# Editing a nanobody against a peroxiredoxin

The target is a peroxiredoxin from Bacteroidota.

Target sequence: MAKLTIGLSSGSIDKLTGAGVMMTGAAADDYEIEVYVLLTAARAFIKGNETLTDSVVEYPAHREYMIDKLNELNTPSWYEFFEQAKEFTDVKIYICSLAGKLWGGEKKEDFVDIVDGLCGIGQYLDAANEADLHINI

Starting nanobody, numbered sequentially: EVQLLESGGGEVQPGGSLRLSCAASGFTFGIRAMSWYRQAPGKQREWVSVISWDGRTKYAESVKGRFTISRDNAKNTLYLQMSSLRAEDTAVYYCAKSSYEGGERRVYWGQGTLVTVKP

Structure prediction before any mutation:
């Protein structure tokens, strides 16, 4: 089974939705997946924040348009994409400790239910070195 | 409340076909992955197949090429088309949906429908 390692560097909904699409595609192609939530991305994984729609990177004036269009197309949220990937394959999601602390999260319980644990940067680097495919987004 | 109701089970001869259905309610069906599991007598429940919200599929090795999972999001219905059935396919088949609640994976099951493959 191939291994995909994802470094998540952004907590904006356009980036997280893109990551979700990649994850569900890879899961359907028999990848095992490890996700490492870095620095600013960790904000989205604080419990309760998975529903925020306040940030997009590209075309910020189109935030409302993008949200409305995804709803019209009956598209899962980024959080629901991540959940579905976990149903397809072995997916582990780790919050890097500095990233978590930046947003007030110190224990697994402070984060959304799909988070599997906390990590240090060494674990991420090891996972990236061992992966068949490594993507940072 | 999540409800999953399987139907379509029965007796069939080896090489035969059956189509299982699962009627779903109590959640937004069209944005969720849905799965089939089965449990043979005296065995642990085992995963059979999964289908994503947009129709991508994955199968256990033991059923690849013989079973086809599908969904009709307009009818909130999940299907399993079983072909080339073998004795080892005899089991209770369950429709399933997962979610992560309180830090734990929770699986919602239907009652199951019995498939018996006999000579």

All structures and outcomes here are computed predictions, not experimental measurements.

## 1. R56F

Problem: Comment on whether R56F is predicted to favour or disfavour binding.

Solution: It disfavours predicted binding, so the starting design remains the baseline. In CDR2, Arg56 rests against the target's Ala28. The phenylalanine variant cannot be placed reliably, leaving the cause unclear.

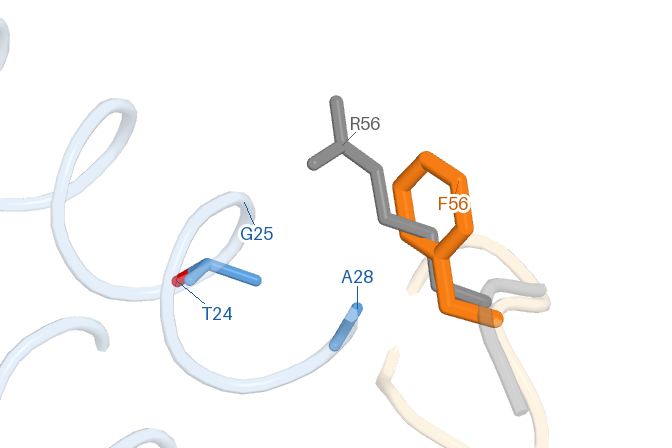
R56F near target Thr24 and Ala28, with the old side chain gray, the new one orange and target residues blue. Each close-up shows one of several predicted models, with close polar atoms joined by dashes; some don't hold up in repeat predictions, and the text doesn't count them.

## 2. Y100S+G103K

Problem: How would Y100S+G103K change modelled engagement with the target?

Solution: It greatly weakens modelled engagement. In CDR3, Tyr100 lies against target Lys86, Asp113 and Ile114, while the binder's Gly103 grazes target Lys108 and Asp113. The variant has no dependable pose; losing the ring, crowding the loop or both could be responsible.

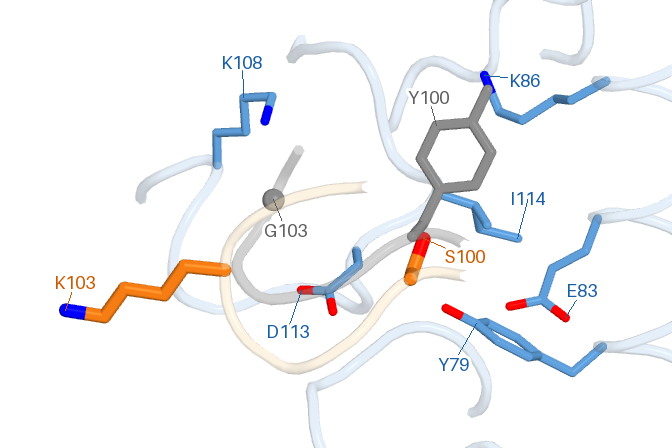
Y100S+G103K laid onto the baseline pose, near target Lys86, Lys108, Asp113 and Ile114.

## 3. I31T

Problem: Is the target expected to be bound less tightly after I31T?

Solution: No, tighter binding is predicted, and this variant becomes the baseline. In CDR1, Ile31 touches target Asn74, Pro76 and Glu80. Threonine gives up Asn74 but keeps Pro76 and a backbone hydrogen bond to target Gln84. Its hydroxyl also hydrogen-bonds to Glu80, probably suiting that carboxylate better than a hydrocarbon does.

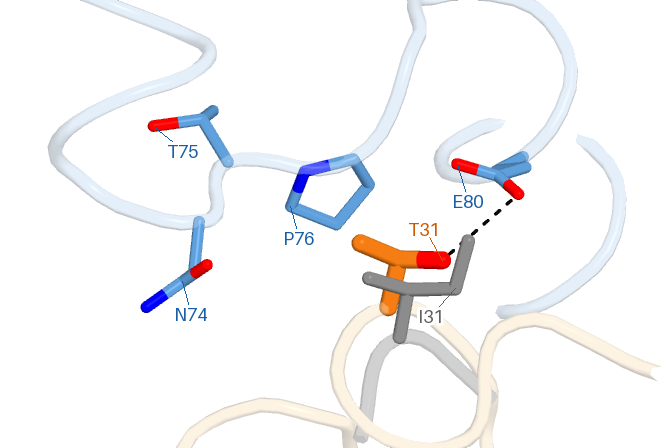
I31T near target Asn74, Pro76 and Glu80.

## 4. W53Q

Problem: Does the W53Q variant bind more tightly than the baseline in the model?

Solution: No, it is predicted to bind far less tightly. Trp53 in CDR2 covers target Thr75, Pro76, Phe81 and Gln84. Glutamine retains only the Pro76 contact and a backbone hydrogen bond to Gln84, and binder Thr31 loses its own bond to Gln84. A flexible amide apparently cannot replace the broad indole.

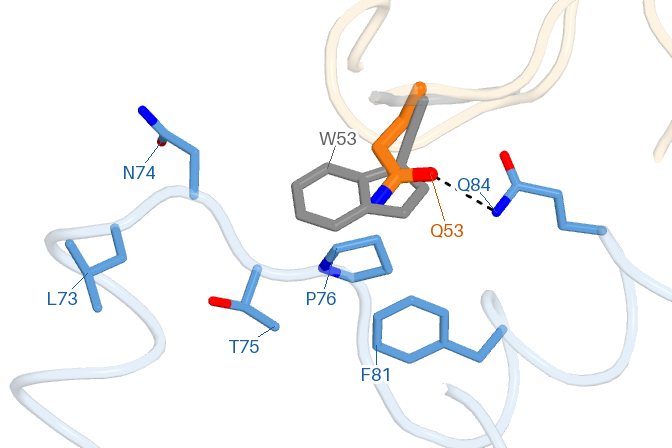
W53Q near target Thr75, Pro76, Phe81 and Gln84.

## 5. S52Y+K58W

Problem: Comment on whether S52Y+K58W favours or disfavours predicted binding.

Solution: It strongly disfavours predicted binding. Both original CDR2 residues touch target Phe88. Binder Lys58 also hydrogen-bonds to that residue's backbone, contacts target Ala28 and forms a salt bridge with target Asp30. No reliable pose emerges for the variant; added bulk and lost charge are both plausible causes.

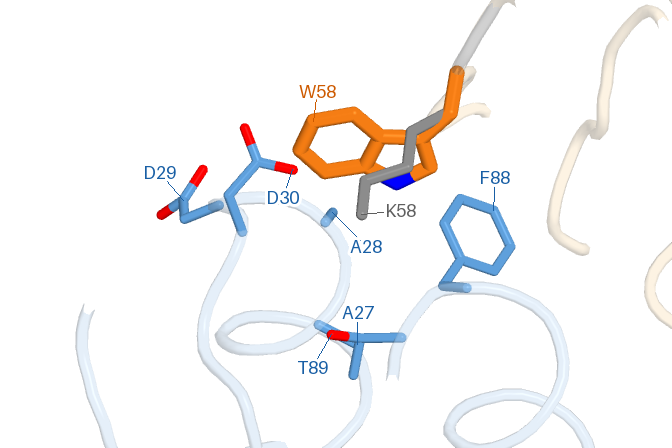
K58W, with the variant laid onto the baseline pose, near target Ala28, Asp30 and Phe88.

## 6. Y100R

Problem: How would Y100R change computed engagement?

Solution: It weakens computed engagement sharply. Binder Tyr100 lies against target Lys86, Asp113 and Ile114, and its backbone bonds to target Glu83. The arginine variant's placement is uncertain, but the result suggests that this patch prefers a ring to a positive charge, despite its acidic residues.

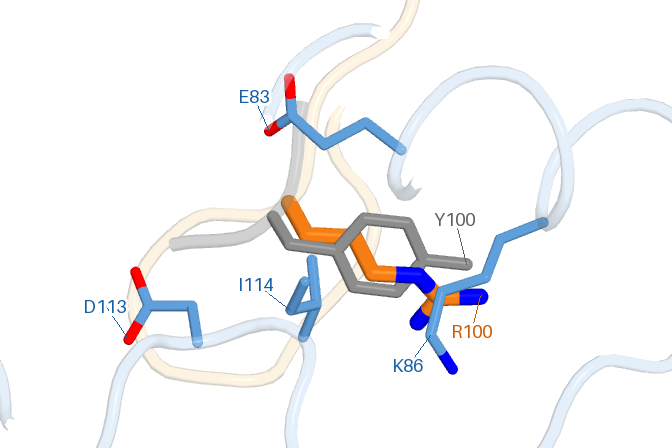
Y100R near target Glu83, Lys86, Asp113 and Ile114.

## 7. R56I+Y100W

Problem: Will predicted binding be less tight after R56I+Y100W?

Solution: No, it is predicted to be tighter, and both edits join the baseline. Binder Ile56 only brushes target Thr24, Ala28 and Phe88, whereas arginine rested on Ala28. Binder Trp100 loses tyrosine's backbone bond but extends its packing to target Glu83 and Glu87.

Elsewhere, binder Gly103 shifts its hydrogen bond with target Asp113 to that residue's backbone, while target Gln84 loses its bond to binder Thr31 and its packing with binder Trp53. The larger ring may help, but neither edit is tested alone.

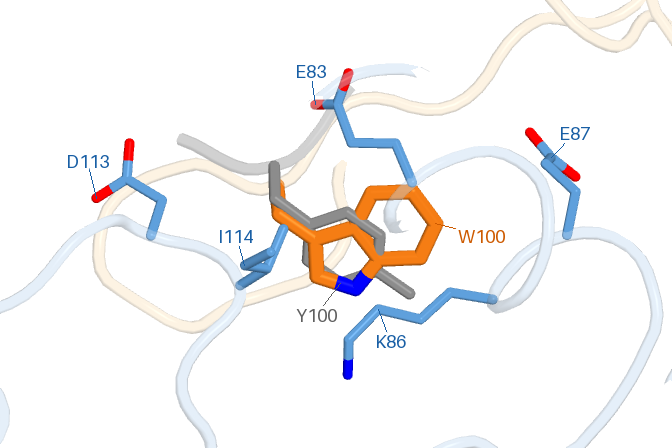
Y100W near target Glu83, Lys86, Glu87, Asp113 and Ile114.

## 8. K58D

Problem: Is the K58D variant predicted to bind more tightly than the baseline?

Solution: No, far weaker binding is predicted. Aspartate still touches target Phe88 but loses lysine's hydrogen bond to its backbone and the salt bridge with target Asp30. Two negative charges now sit close together and probably repel. Renewed packing between binder Trp53 and target Gln84 does not compensate.

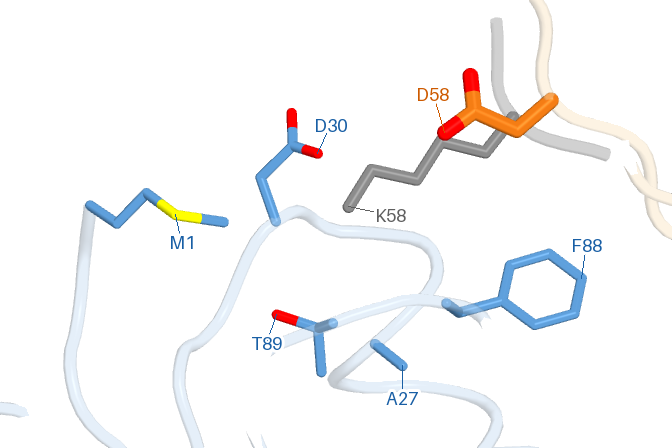
K58D near target Asp30 and Phe88.

## 9. T31L

Problem: Comment on whether T31L favours or disfavours modelled binding.

Solution: It disfavours modelled binding. Leucine preserves the contact with target Pro76 but has no hydroxyl to bond with target Glu80, which likely explains the decline.

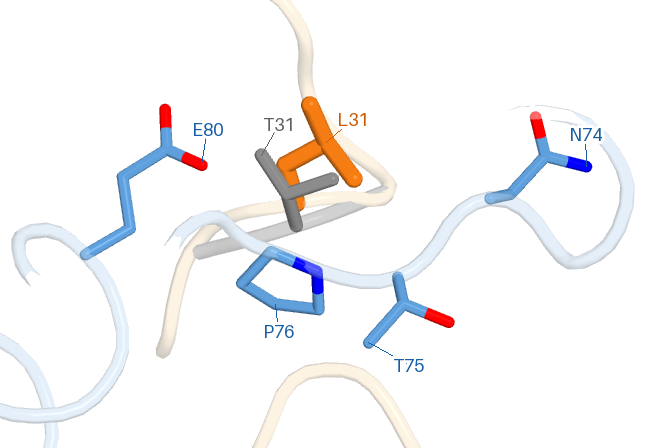
T31L near target Pro76 and Glu80.

## 10. T31W

Problem: How would T31W change predicted engagement?

Solution: It greatly weakens predicted engagement. Tryptophan leans on target Pro76 and Glu80, and binder Ala33 gains a backbone bond to target Gln84. These contacts seem a poor exchange for threonine's compact shape and hydrogen bond to Glu80.

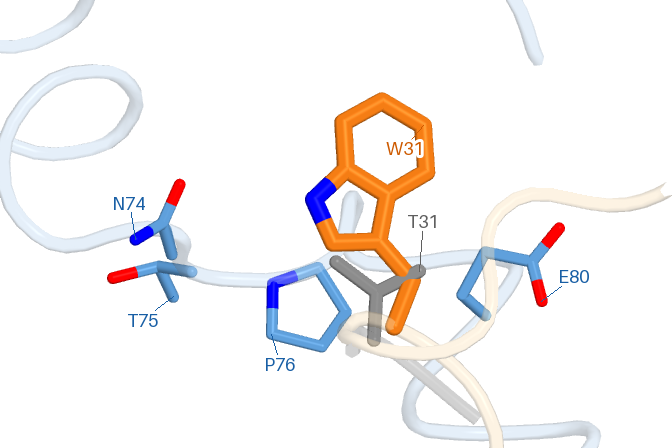
T31W near target Pro76 and Glu80.

## 11. W53L+W100R

Problem: Is the target expected to be held less tightly after W53L+W100R?

Solution: Yes, much less tightly in the prediction. The edits remove one indole from target Thr75, Pro76 and Phe81, and another from the patch around target Lys86 and Ile114. Lost packing is a likely cause, though the variant has no trustworthy pose and the two effects cannot be separated.

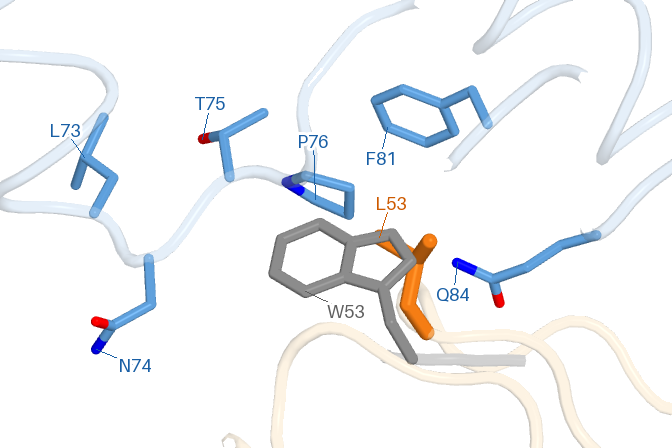
W53L near target Thr75, Pro76 and Phe81.

## 12. A33Y

Problem: Does the modelled A33Y variant bind more tightly than the baseline?

Solution: No, its modelled binding is far weaker. Ala33 in CDR1 sits against Gln84 and Glu87 on a target helix. Tyrosine keeps Gln84 but trades Glu87 for target Phe88. Its ring may be too large for this close approach.

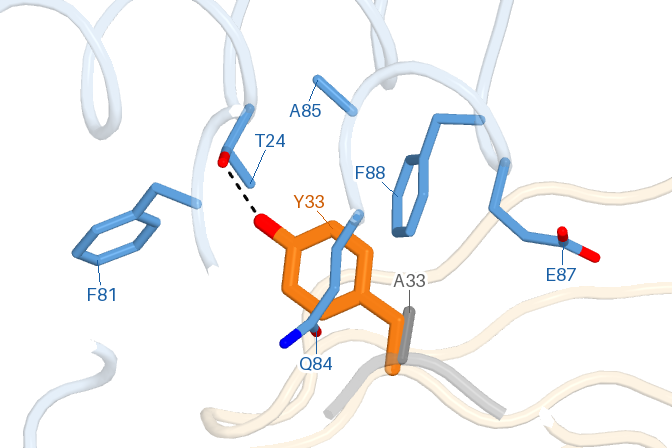
A33Y near target Gln84, Glu87 and Phe88.

## 13. S99T

Problem: Comment on whether S99T favours or disfavours computed binding.

Solution: It favours computed binding and joins the baseline. Neither serine nor threonine at this CDR3 position touches the target consistently, so the contacts do not explain the gain.

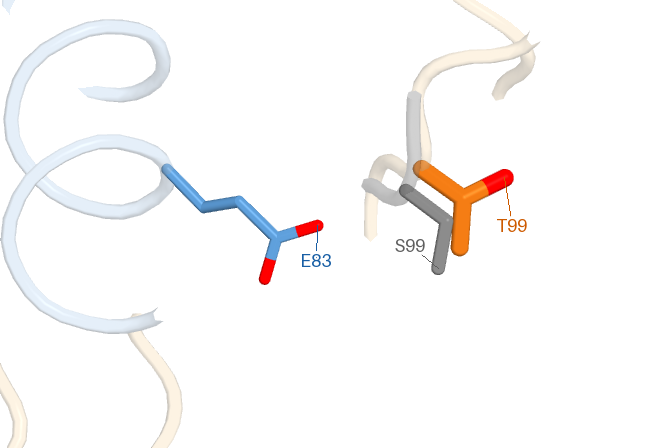
S99T with target Glu83.

## 14. S98K

Problem: How would S98K change modelled engagement?

Solution: It weakens modelled engagement greatly. Ser98 in CDR3 hydrogen-bonds to target Glu87 through both backbone and hydroxyl; lysine merely rests against it. The binder also loses Arg105's salt bridge with Glu87 and Gly103's backbone bond with target Asp113. The long side chain seems to disrupt this network despite its complementary charge.

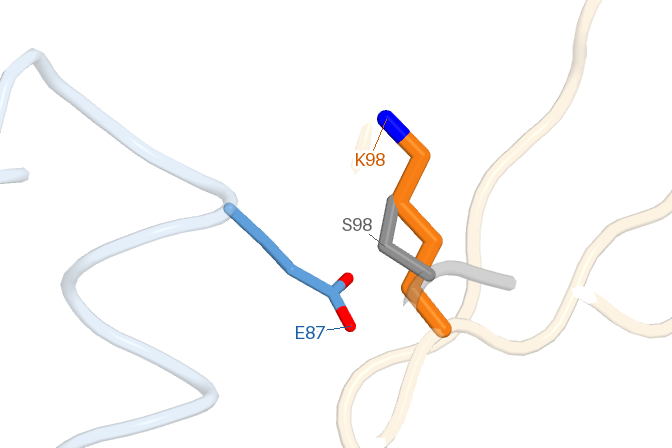
S98K near target Glu87.

## 15. G103P+E104D

Problem: Will predicted binding be less tight after G103P+E104D?

Solution: Yes, it is predicted to be far less tight. Binder Gly103's backbone bond to target Asp113 disappears, perhaps because proline lacks an amide hydrogen and restricts the loop. Binder position 104 has no lasting contact before or after, yet E104D may contribute. New contacts from binder Ser98 and Trp100 to target Glu87 and Glu83, respectively, do not offset the loss.

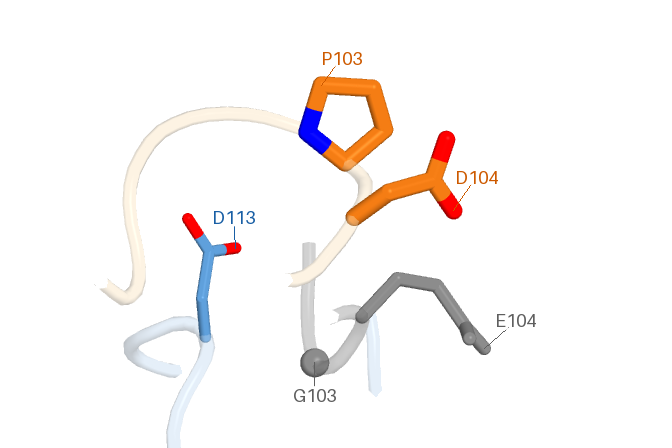
G103P+E104D near target Asp113, with the old binder laid onto the new pose.

## 16. W100H

Problem: Is the W100H variant expected to bind more tightly than the baseline?

Solution: No, much weaker binding is expected. Histidine still touches target Lys86, Asp113 and Ile114, but meets target Glu83 through a backbone bond instead of packing. Binder Ala33 also loses contact with target Glu87. The smaller, more polar ring probably covers this patch less well.

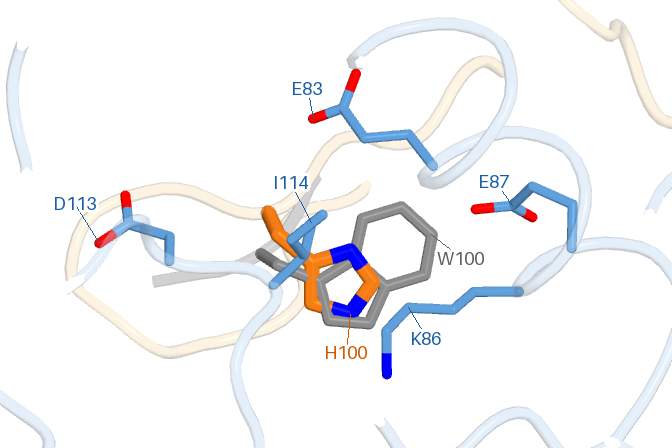
W100H near target Glu83, Lys86, Asp113 and Ile114.

## 17. T31G

Problem: Comment on whether T31G favours or disfavours predicted binding.

Solution: It strongly disfavours predicted binding. Glycine scarcely reaches target Pro76 and Glu80, and binder Trp100 loses contact with target Asp113. Giving up both threonine's packing and its hydrogen bond is the likely cause.

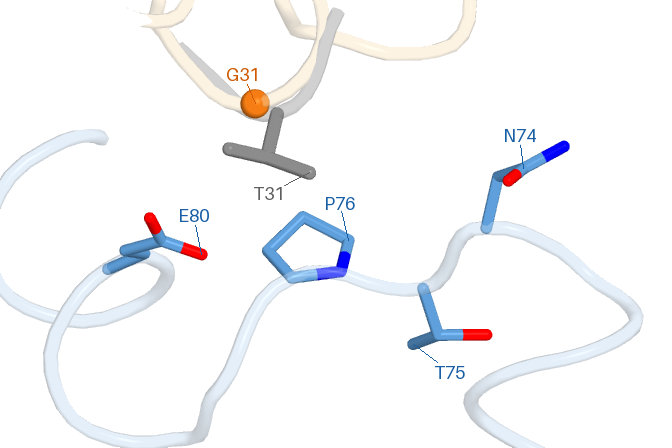
T31G near target Pro76 and Glu80.

## What the target wants from a binder

The best design carries I31T+R56I+S99T+Y100W. It is predicted to be far better than the start, with moderate confidence in its modelled interface.

Final sequence: EVQLLESGGGEVQPGGSLRLSCAASGFTFGTRAMSWYRQAPGKQREWVSVISWDGITKYAESVKGRFTISRDNAKNTLYLQMSSLRAEDTAVYYCAKSTWEGGERRVYWGQGTLVTVKP

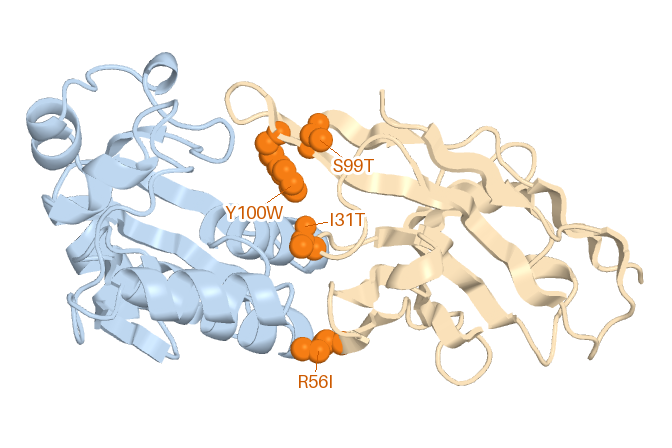
The final complex, with the target pale blue, the binder pale orange and side chains that differ from the start as orange spheres.

The predictions favour two large aromatic residues on the binder: Trp53 against target Pro76 and Phe81, and Trp100 against target Lys86 and Ile114. Binder Val50 and Ser52 add packing around target Phe88.

They also favour well-fitted partners for the target's acidic residues: binder Thr31 for Glu80, Lys58 for Asp30 and Ser98 for Glu87. Binder Arg32 and Arg105, never edited, supply further salt bridges, the first to target Glu80 and Glu83 and the second to Glu87. Small residues appear to suit close approaches, with binder Ala33 against the helix and binder Gly102 and Gly103 bonding to target Asp113 through their backbones. The binder's Thr99 helps for unexplained reasons, and Ile56's own contribution is unknown.

On the binder, the predictions argue against smaller or more polar replacements for either tryptophan, a negative charge at 58, losing the hydroxyl at 31, bulk at 33 or 98, and phenylalanine at 56. Replacing Gly103 also looks risky, though it is only tested alongside other edits.